The target is a colicin immunity protein from Enterobacterales.

Target sequence: MSMKLIEIAQALLDSKLTADEYESQYLNVWRKERDDGTLRNDSNDVGYCAAELFSLADCYTSSPNRDGSDLDENELKIEVKKTLEKYNFLKKE

Starting nanobody, numbered sequentially along the chain: QLQLVESGGGLVQAGGSMRLSCAASRNERFVILGWHRQAPGKQRELVAKIVVGALLYADSVKGRFTISRDNTKNTVYLQMNSLKVEDTAVYYCAATDADNLREYWGQGTQVTVSS

Backbone model:
Amino acid sequence: MSMKLIEIAQALLDSKLTADEYESQYLNVWRKERDDGTLRNDSNDVGYCAAELFSLADCYTSSPNRDGSDLDENELKIEVKKTLEKYNFLKKE
Amino acid sequence: QLQLVESGGGLVQAGGSMRLSCAASRNERFVILGWHRQAPGKQRELVAKIVVGALLYADSVKGRFTISRDNTKNTVYLQMNSLKVEDTAVYYCAATDADNLREYWGQGTQVTVSS
Repeated sequence: MSMKLIEIAQALLDSKLTADEYESQYLNVWRKERDDGTLRNDSNDVGYCAAELFSLADCYTSSPNRDGSDLDENELKIEVKKTLEKYNFLKKE
Repeated sequence: QLQLVESGGGLVQAGGSMRLSCAASRNERFVILGWHRQAPGKQRELVAKIVVGALLYADSVKGRFTISRDNTKNTVYLQMNSLKVEDTAVYYCAATDADNLREYWGQGTQVTVSS
């Protein structure tokens, strides 16, 4: 399992990444791990969390032509936080 | 193999209502569930989707269409109200499997809105 994907999502919530940087970095790491065979689905919480985070990144856009079927930055952060909480990967203070 | 089967399409008068159903043949974990449509001579477009916990609608249908899910029946619905002639299209159900992120599509159901 790659915690790198989880850490990218944590960095978005910590404001260490913008939503555009999150989308780009998350999708690039996901595709690389898929293509070189390091990504696996073993039905554990890391794998499920990563799949949900991928789907949120895929639905985000900063395009001025965005409509209601896309996520904006604030909506993305809300859903990423909910996902990390659901799988118990939200950092505690 | 996972199959998606749409039903509920047909002919309806403008201003009318219709509900589409999409049944999944297996009880899978889906991260995205959605409805798309393709009008004659146009590109297929997203209508509505459930992404994880968010309900998202194209601007053209917001306030008129409602997507919902019944997990006990492995079924996704699209309630379409205040239908317009421009809603005429083939409507497709789509789902993304959480385990492998593969996208599955139904065969489509025709919706025709007459004036």

All structures and binding outcomes described here are computed predictions rather than measurements.

## Mutant 1: I32V, V51T, G53S

Combining I32V in CDR1 with V51T and G53S in CDR2 is expected to reduce affinity greatly. In the starting design, Ile32 rests against target Ser55, Val51 against target Ser55 and Cys59, and Gly53 grazes target Glu79. The mutant has no reliable binding orientation. Lost nonpolar packing is a possible cause, but no single edit can be blamed. The starting design remains the parent sequence.

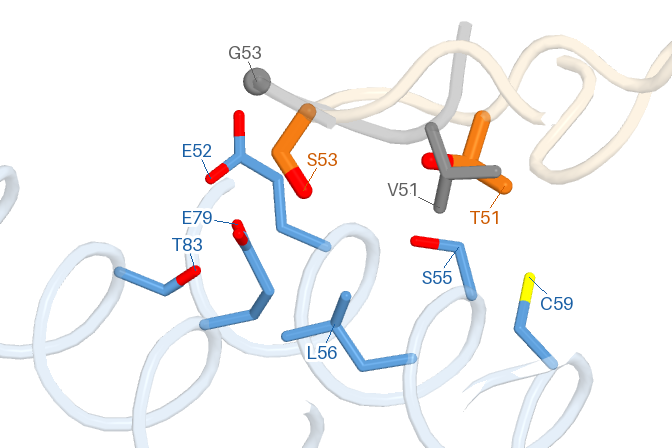
V51T and G53S, with old side chains in gray, new ones in orange, and target residues including Ser55, Cys59 and Glu79 in blue. Dashes in these pictures mark polar contacts in a single prediction; only those that persist from model to model count as bonds in the text.

## Mutant 2: V31T, A98S, L101I

With V31T in CDR1 and A98S and L101I in CDR3, predicted binding is improved. Val31 lay against target Ala51, Glu52 and Ser55; the similarly sized Thr31 keeps the Glu52 contact and hydrogen bonds to Ser55. Ser98, like the alanine, only brushes target Ala51, while Ile101 loses the leucine's steady contact with target Trp30 and Phe54 in this model. The new hydrogen bond may help, although its effect is not isolated. All three edits are carried forward.

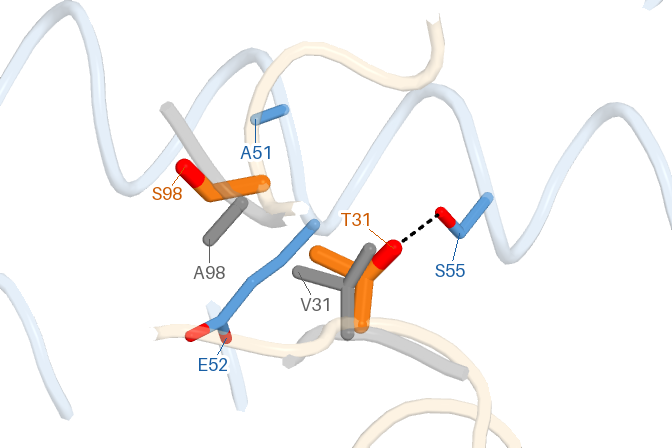
V31T and A98S beside target Ala51, Glu52 and Ser55.

## Mutant 3: G53E

Predicted affinity is higher after G53E in CDR2. Glycine hardly reached target Glu79, whereas glutamate forms salt bridges with Lys82 and Lys86 on a target helix. These lysines lie about a turn apart, and a carboxylate that engages both probably explains the gain. Glu53 joins the parent sequence.

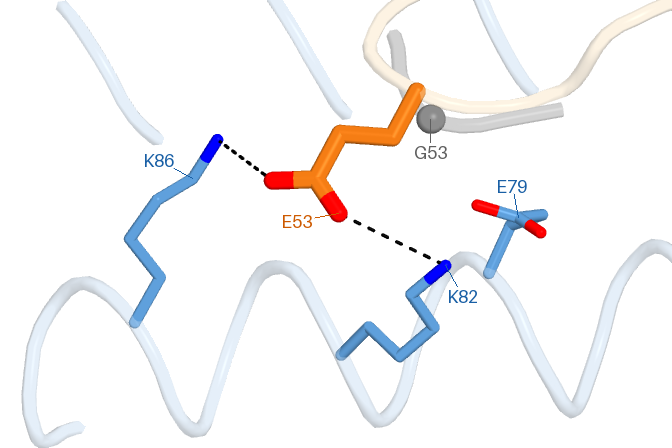
G53E with target Glu79, Lys82 and Lys86.

## Mutant 4: R29Y, K49A, Y57I

The mutant carrying R29Y in CDR1 and K49A and Y57I in CDR2 is predicted to bind far worse and is discarded. In the parent sequence, Arg29 lies against target Tyr48, Lys49 touches target Cys59 and hydrogen bonds to the backbone of target Ser69, and Tyr57 pairs its backbone with target Gly68 and Ser69. No dependable complex emerges, so it is unclear which disruption matters most.

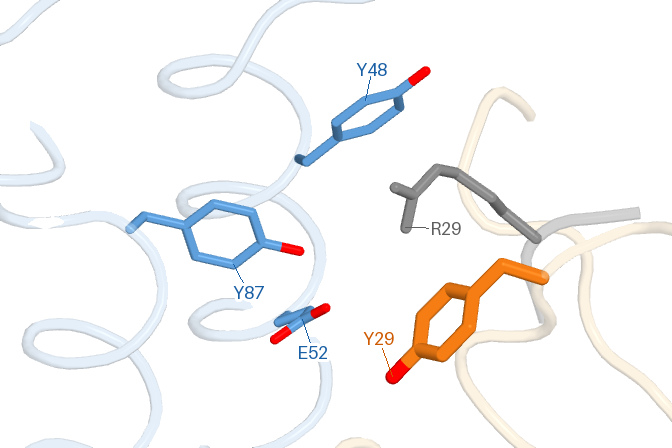
R29Y, superimposed on the parent's pose, with target Tyr48, Glu52 and Tyr87.

## Mutant 5: R29P

The predicted effect of R29P is negative. Arginine's long side chain leans on target Tyr48, but proline makes no lasting contact. That loss is a likely cause, though proline may also constrain the CDR1 backbone. Arg29 stays.

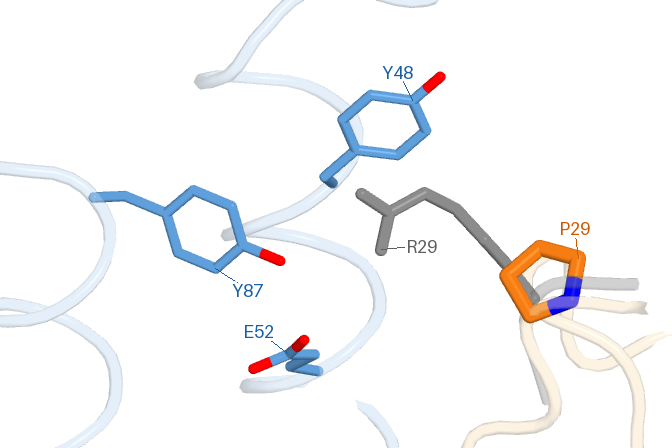
R29P near target Tyr48, Glu52 and Tyr87.

## Mutant 6: V51I, E53H, L56V

Together, the CDR2 edits V51I, E53H and L56V lower predicted affinity. Val51 touched target Ser55, Leu56 and Cys59; Ile51 meets target Cys59 and Leu71. His53 exchanges the salt bridges for a hydrogen bond to target Glu79 and packing against target Lys82 and Thr83. Shortening binder Leu56 to valine keeps its contact with target Ser69 but loses Leu71.

Binder Tyr57 also loses its backbone hydrogen bonds, and binder Asp59 no longer sits near the like charge of target Asp67. The lost polar bonds plausibly outweigh that relief. None of the edits is kept.

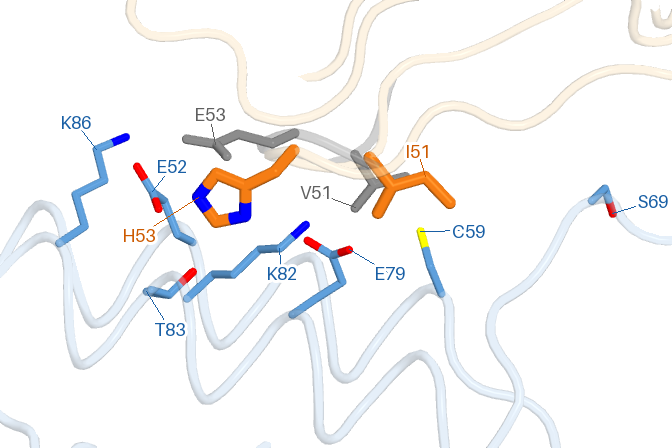
V51I and E53H among target residues including Cys59, Glu79, Lys82 and Thr83.

## Mutant 7: V51F

Predicted binding is sharply reduced by V51F. Valine fits against Ser55, Leu56 and Cys59 on a target helix, while the phenylalanine mutant cannot be placed with confidence. An aromatic ring is probably too bulky here, and the edit is dropped.

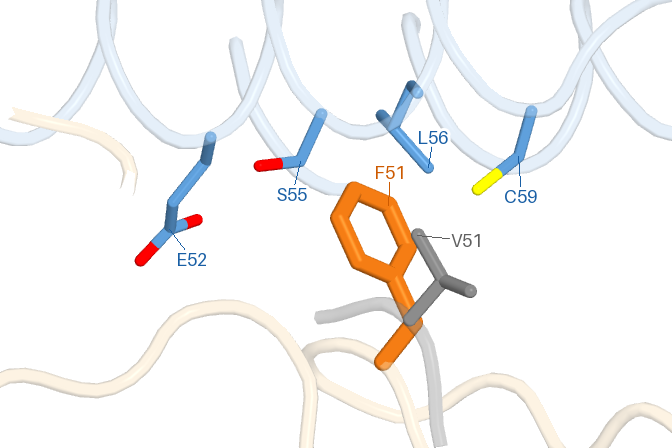
V51F, overlaid on the parent's pose, with target Glu52, Ser55, Leu56 and Cys59.

## Mutant 8: V51S

V51S is likewise expected to reduce affinity greatly, leaving no well-defined complex. Small, polar serine presumably cannot replace valine's packing on the target helix. Taken with V51F, this suggests a need for a compact hydrophobic side chain. Val51 is retained.

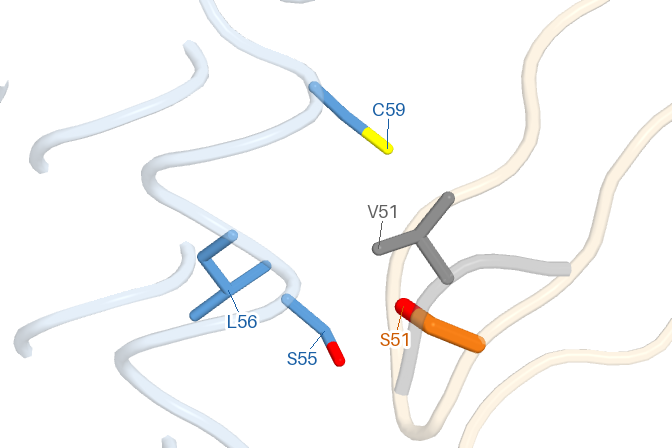
V51S, overlaid on the parent's pose, with target Ser55, Leu56 and Cys59.

## Mutant 9: V52F

With V52F in CDR2, predicted affinity is much lower. Binder Val52 nestles against target Glu52 and Leu56, but the mutant's placement is too uncertain to assign contacts. The ring may crowd this helical surface. The parent sequence stands.

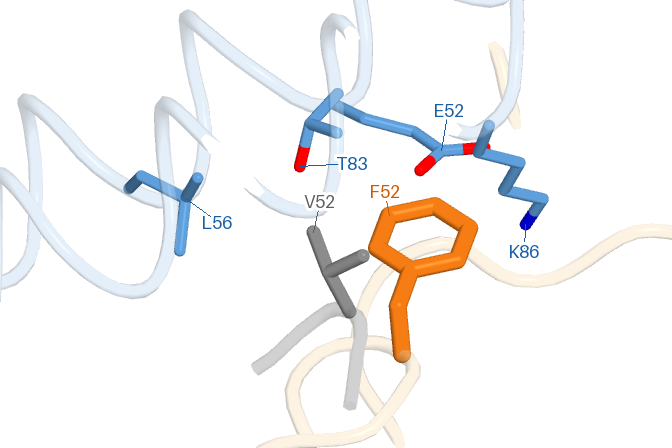
V52F with target Glu52, Leu56, Thr83 and Lys86.

## Mutant 10: E28F, E53D, T96I

The combination of E28F, E53D and T96I is predicted to bind worse and is set aside. Positions 28 in CDR1 and 96 in CDR3 make no consistent target contact before or after. Asp53 keeps the salt bridge to target Lys86 but loses the one to Lys82. Aspartate is a methylene shorter than glutamate, so inadequate reach is a reasonable explanation, although the other edits could act indirectly.

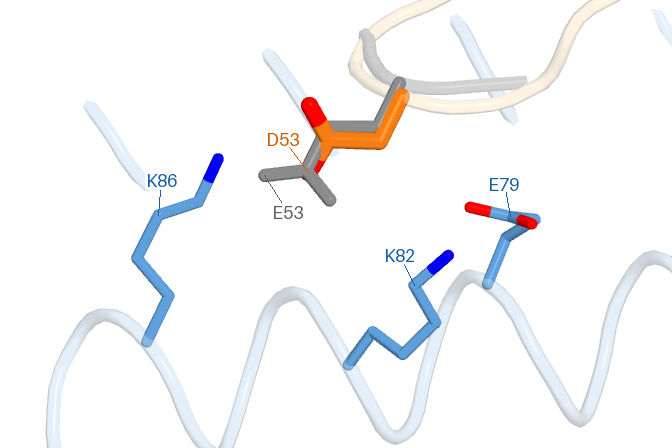
E53D with target Glu79, Lys82 and Lys86.

## Mutant 11: Y57R

Y57R in CDR2 is expected to enhance affinity. Arginine makes the same backbone-to-backbone hydrogen bonds with the target loop at Gly68 and Ser69 as tyrosine did, so the contacts do not explain the gain. Arg57 enters the parent sequence.

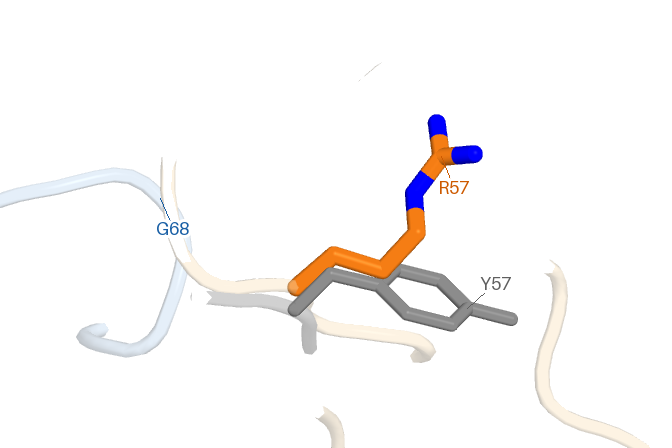
Y57R beside target Gly68.

## Mutant 12: D99R

Predicted binding is essentially unchanged by D99R in CDR3. Aspartate had no stable contact, and arginine only skims target Asp42 and Tyr48. The position seems too peripheral for a charge reversal to matter, and Asp99 stays.

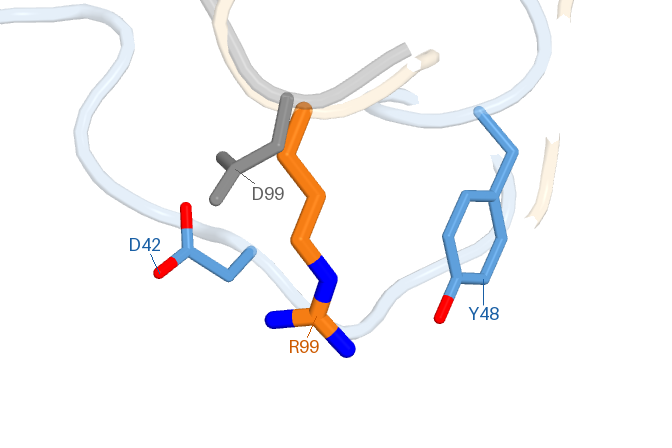
D99R near target Asp42 and Tyr48.

## Mutant 13: I101S

The predicted effect of I101S in CDR3 is about neutral. In the current parent's model, Ile101 does lie against target Trp30 and Phe54, and serine gives up that contact. This hydrophobic packing apparently contributes little. The edit is not adopted.

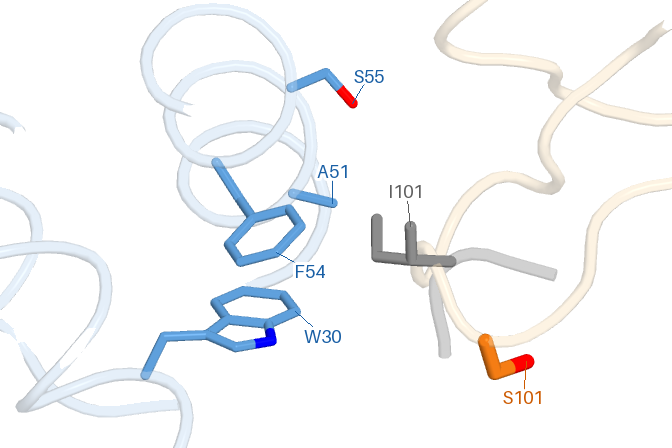
I101S with target Trp30, Ala51, Phe54 and Ser55.

## Mutant 14: V52Y

The V52Y mutant is predicted to bind much worse. Valine's fit against target Glu52 and Leu56 gives way to an uncertain arrangement of the two proteins. Tyrosine behaves like phenylalanine despite its hydroxyl, which points to ring size as the problem. Val52 remains.

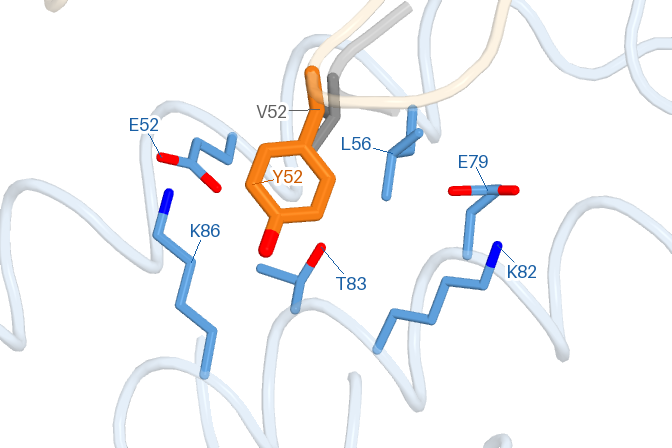
V52Y among target residues including Glu52, Leu56, Thr83 and Lys86.

## Mutant 15: K49W

K49W in CDR2 has a strongly negative predicted effect and is rejected. Slender, flexible lysine both contacts target Cys59 and hydrogen bonds to the backbone of target Ser69. With tryptophan, no credible binding mode is found, perhaps because a broad, rigid ring cannot fill both roles.

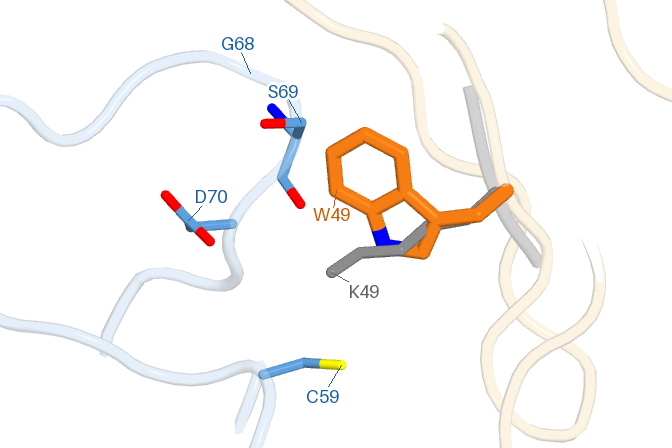
K49W, superimposed on the parent's pose, with target Cys59, Gly68, Ser69 and Asp70.

## Mutant 16: V52A

Predicted affinity is lower with V52A, though the drop is smaller than with the aromatic residues. Alanine still touches target Glu52 and Leu56, but probably fills the space less well. Elsewhere, binder Lys49 gains packing against target Ser69, while binder Glu53 loses its salt bridge to target Lys82 and binder Leu56 loses contact with target Asp70. These changes suggest a small shift of CDR2. Valine is kept.

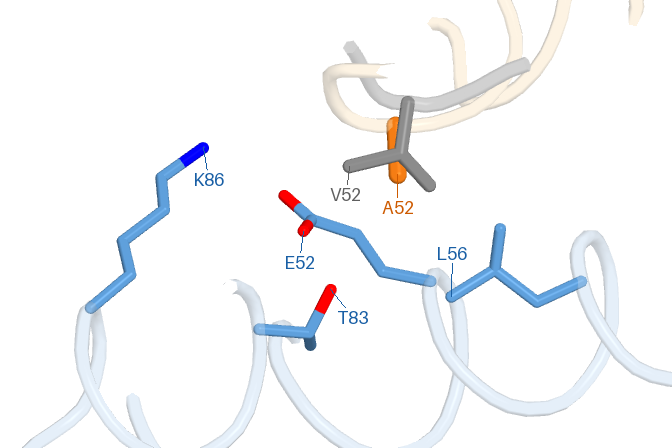
V52A with target Glu52, Leu56, Thr83 and Lys86.

## The resulting design

The best design carries V31T, G53E, Y57R, A98S and L101I. Its interface is modelled with confidence, and it is predicted to bind far better than the starting nanobody.

Final sequence: QLQLVESGGGLVQAGGSMRLSCAASRNERFTILGWHRQAPGKQRELVAKIVVEALLRADSVKGRFTISRDNTKNTVYLQMNSLKVEDTAVYYCAATDSDNIREYWGQGTQVTVSS

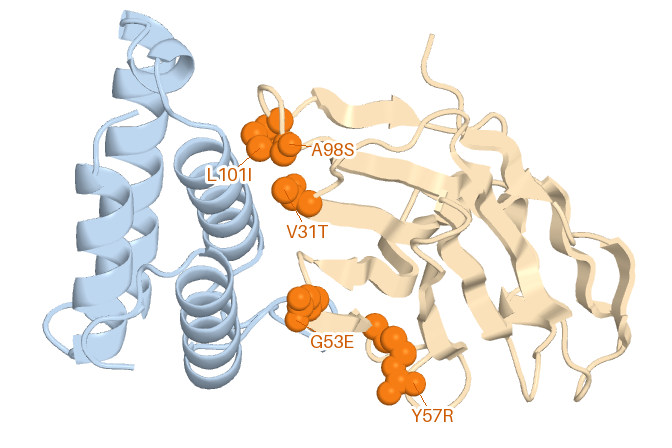
The whole final complex, with the target in pale blue, the binder in pale orange and side chains that differ from the start as orange spheres.

The predictions favor an interface carried mainly by CDR2. Valines at binder positions 51 and 52 suit the target helix running through Glu52, Ser55, Leu56 and Cys59. Position 53 does best with glutamate, an acid long enough to reach target Lys82 and Lys86. Binder Lys49, Leu56 and the backbone of residue 57 hold the target loop around Ser69, with arginine preferred to tyrosine at 57 for reasons the contacts leave open. In CDR1, the models favor Arg29 against target Tyr48 and, less certainly, Thr31 as a hydrogen-bond partner for target Ser55. CDR3 positions 99 and 101 appear tolerant.

The predictions argue against aromatic rings or undersized side chains at binder positions 51 and 52, tryptophan at 49, proline at 29, and probably any residue at 53 that gives up a salt bridge to the target's lysines.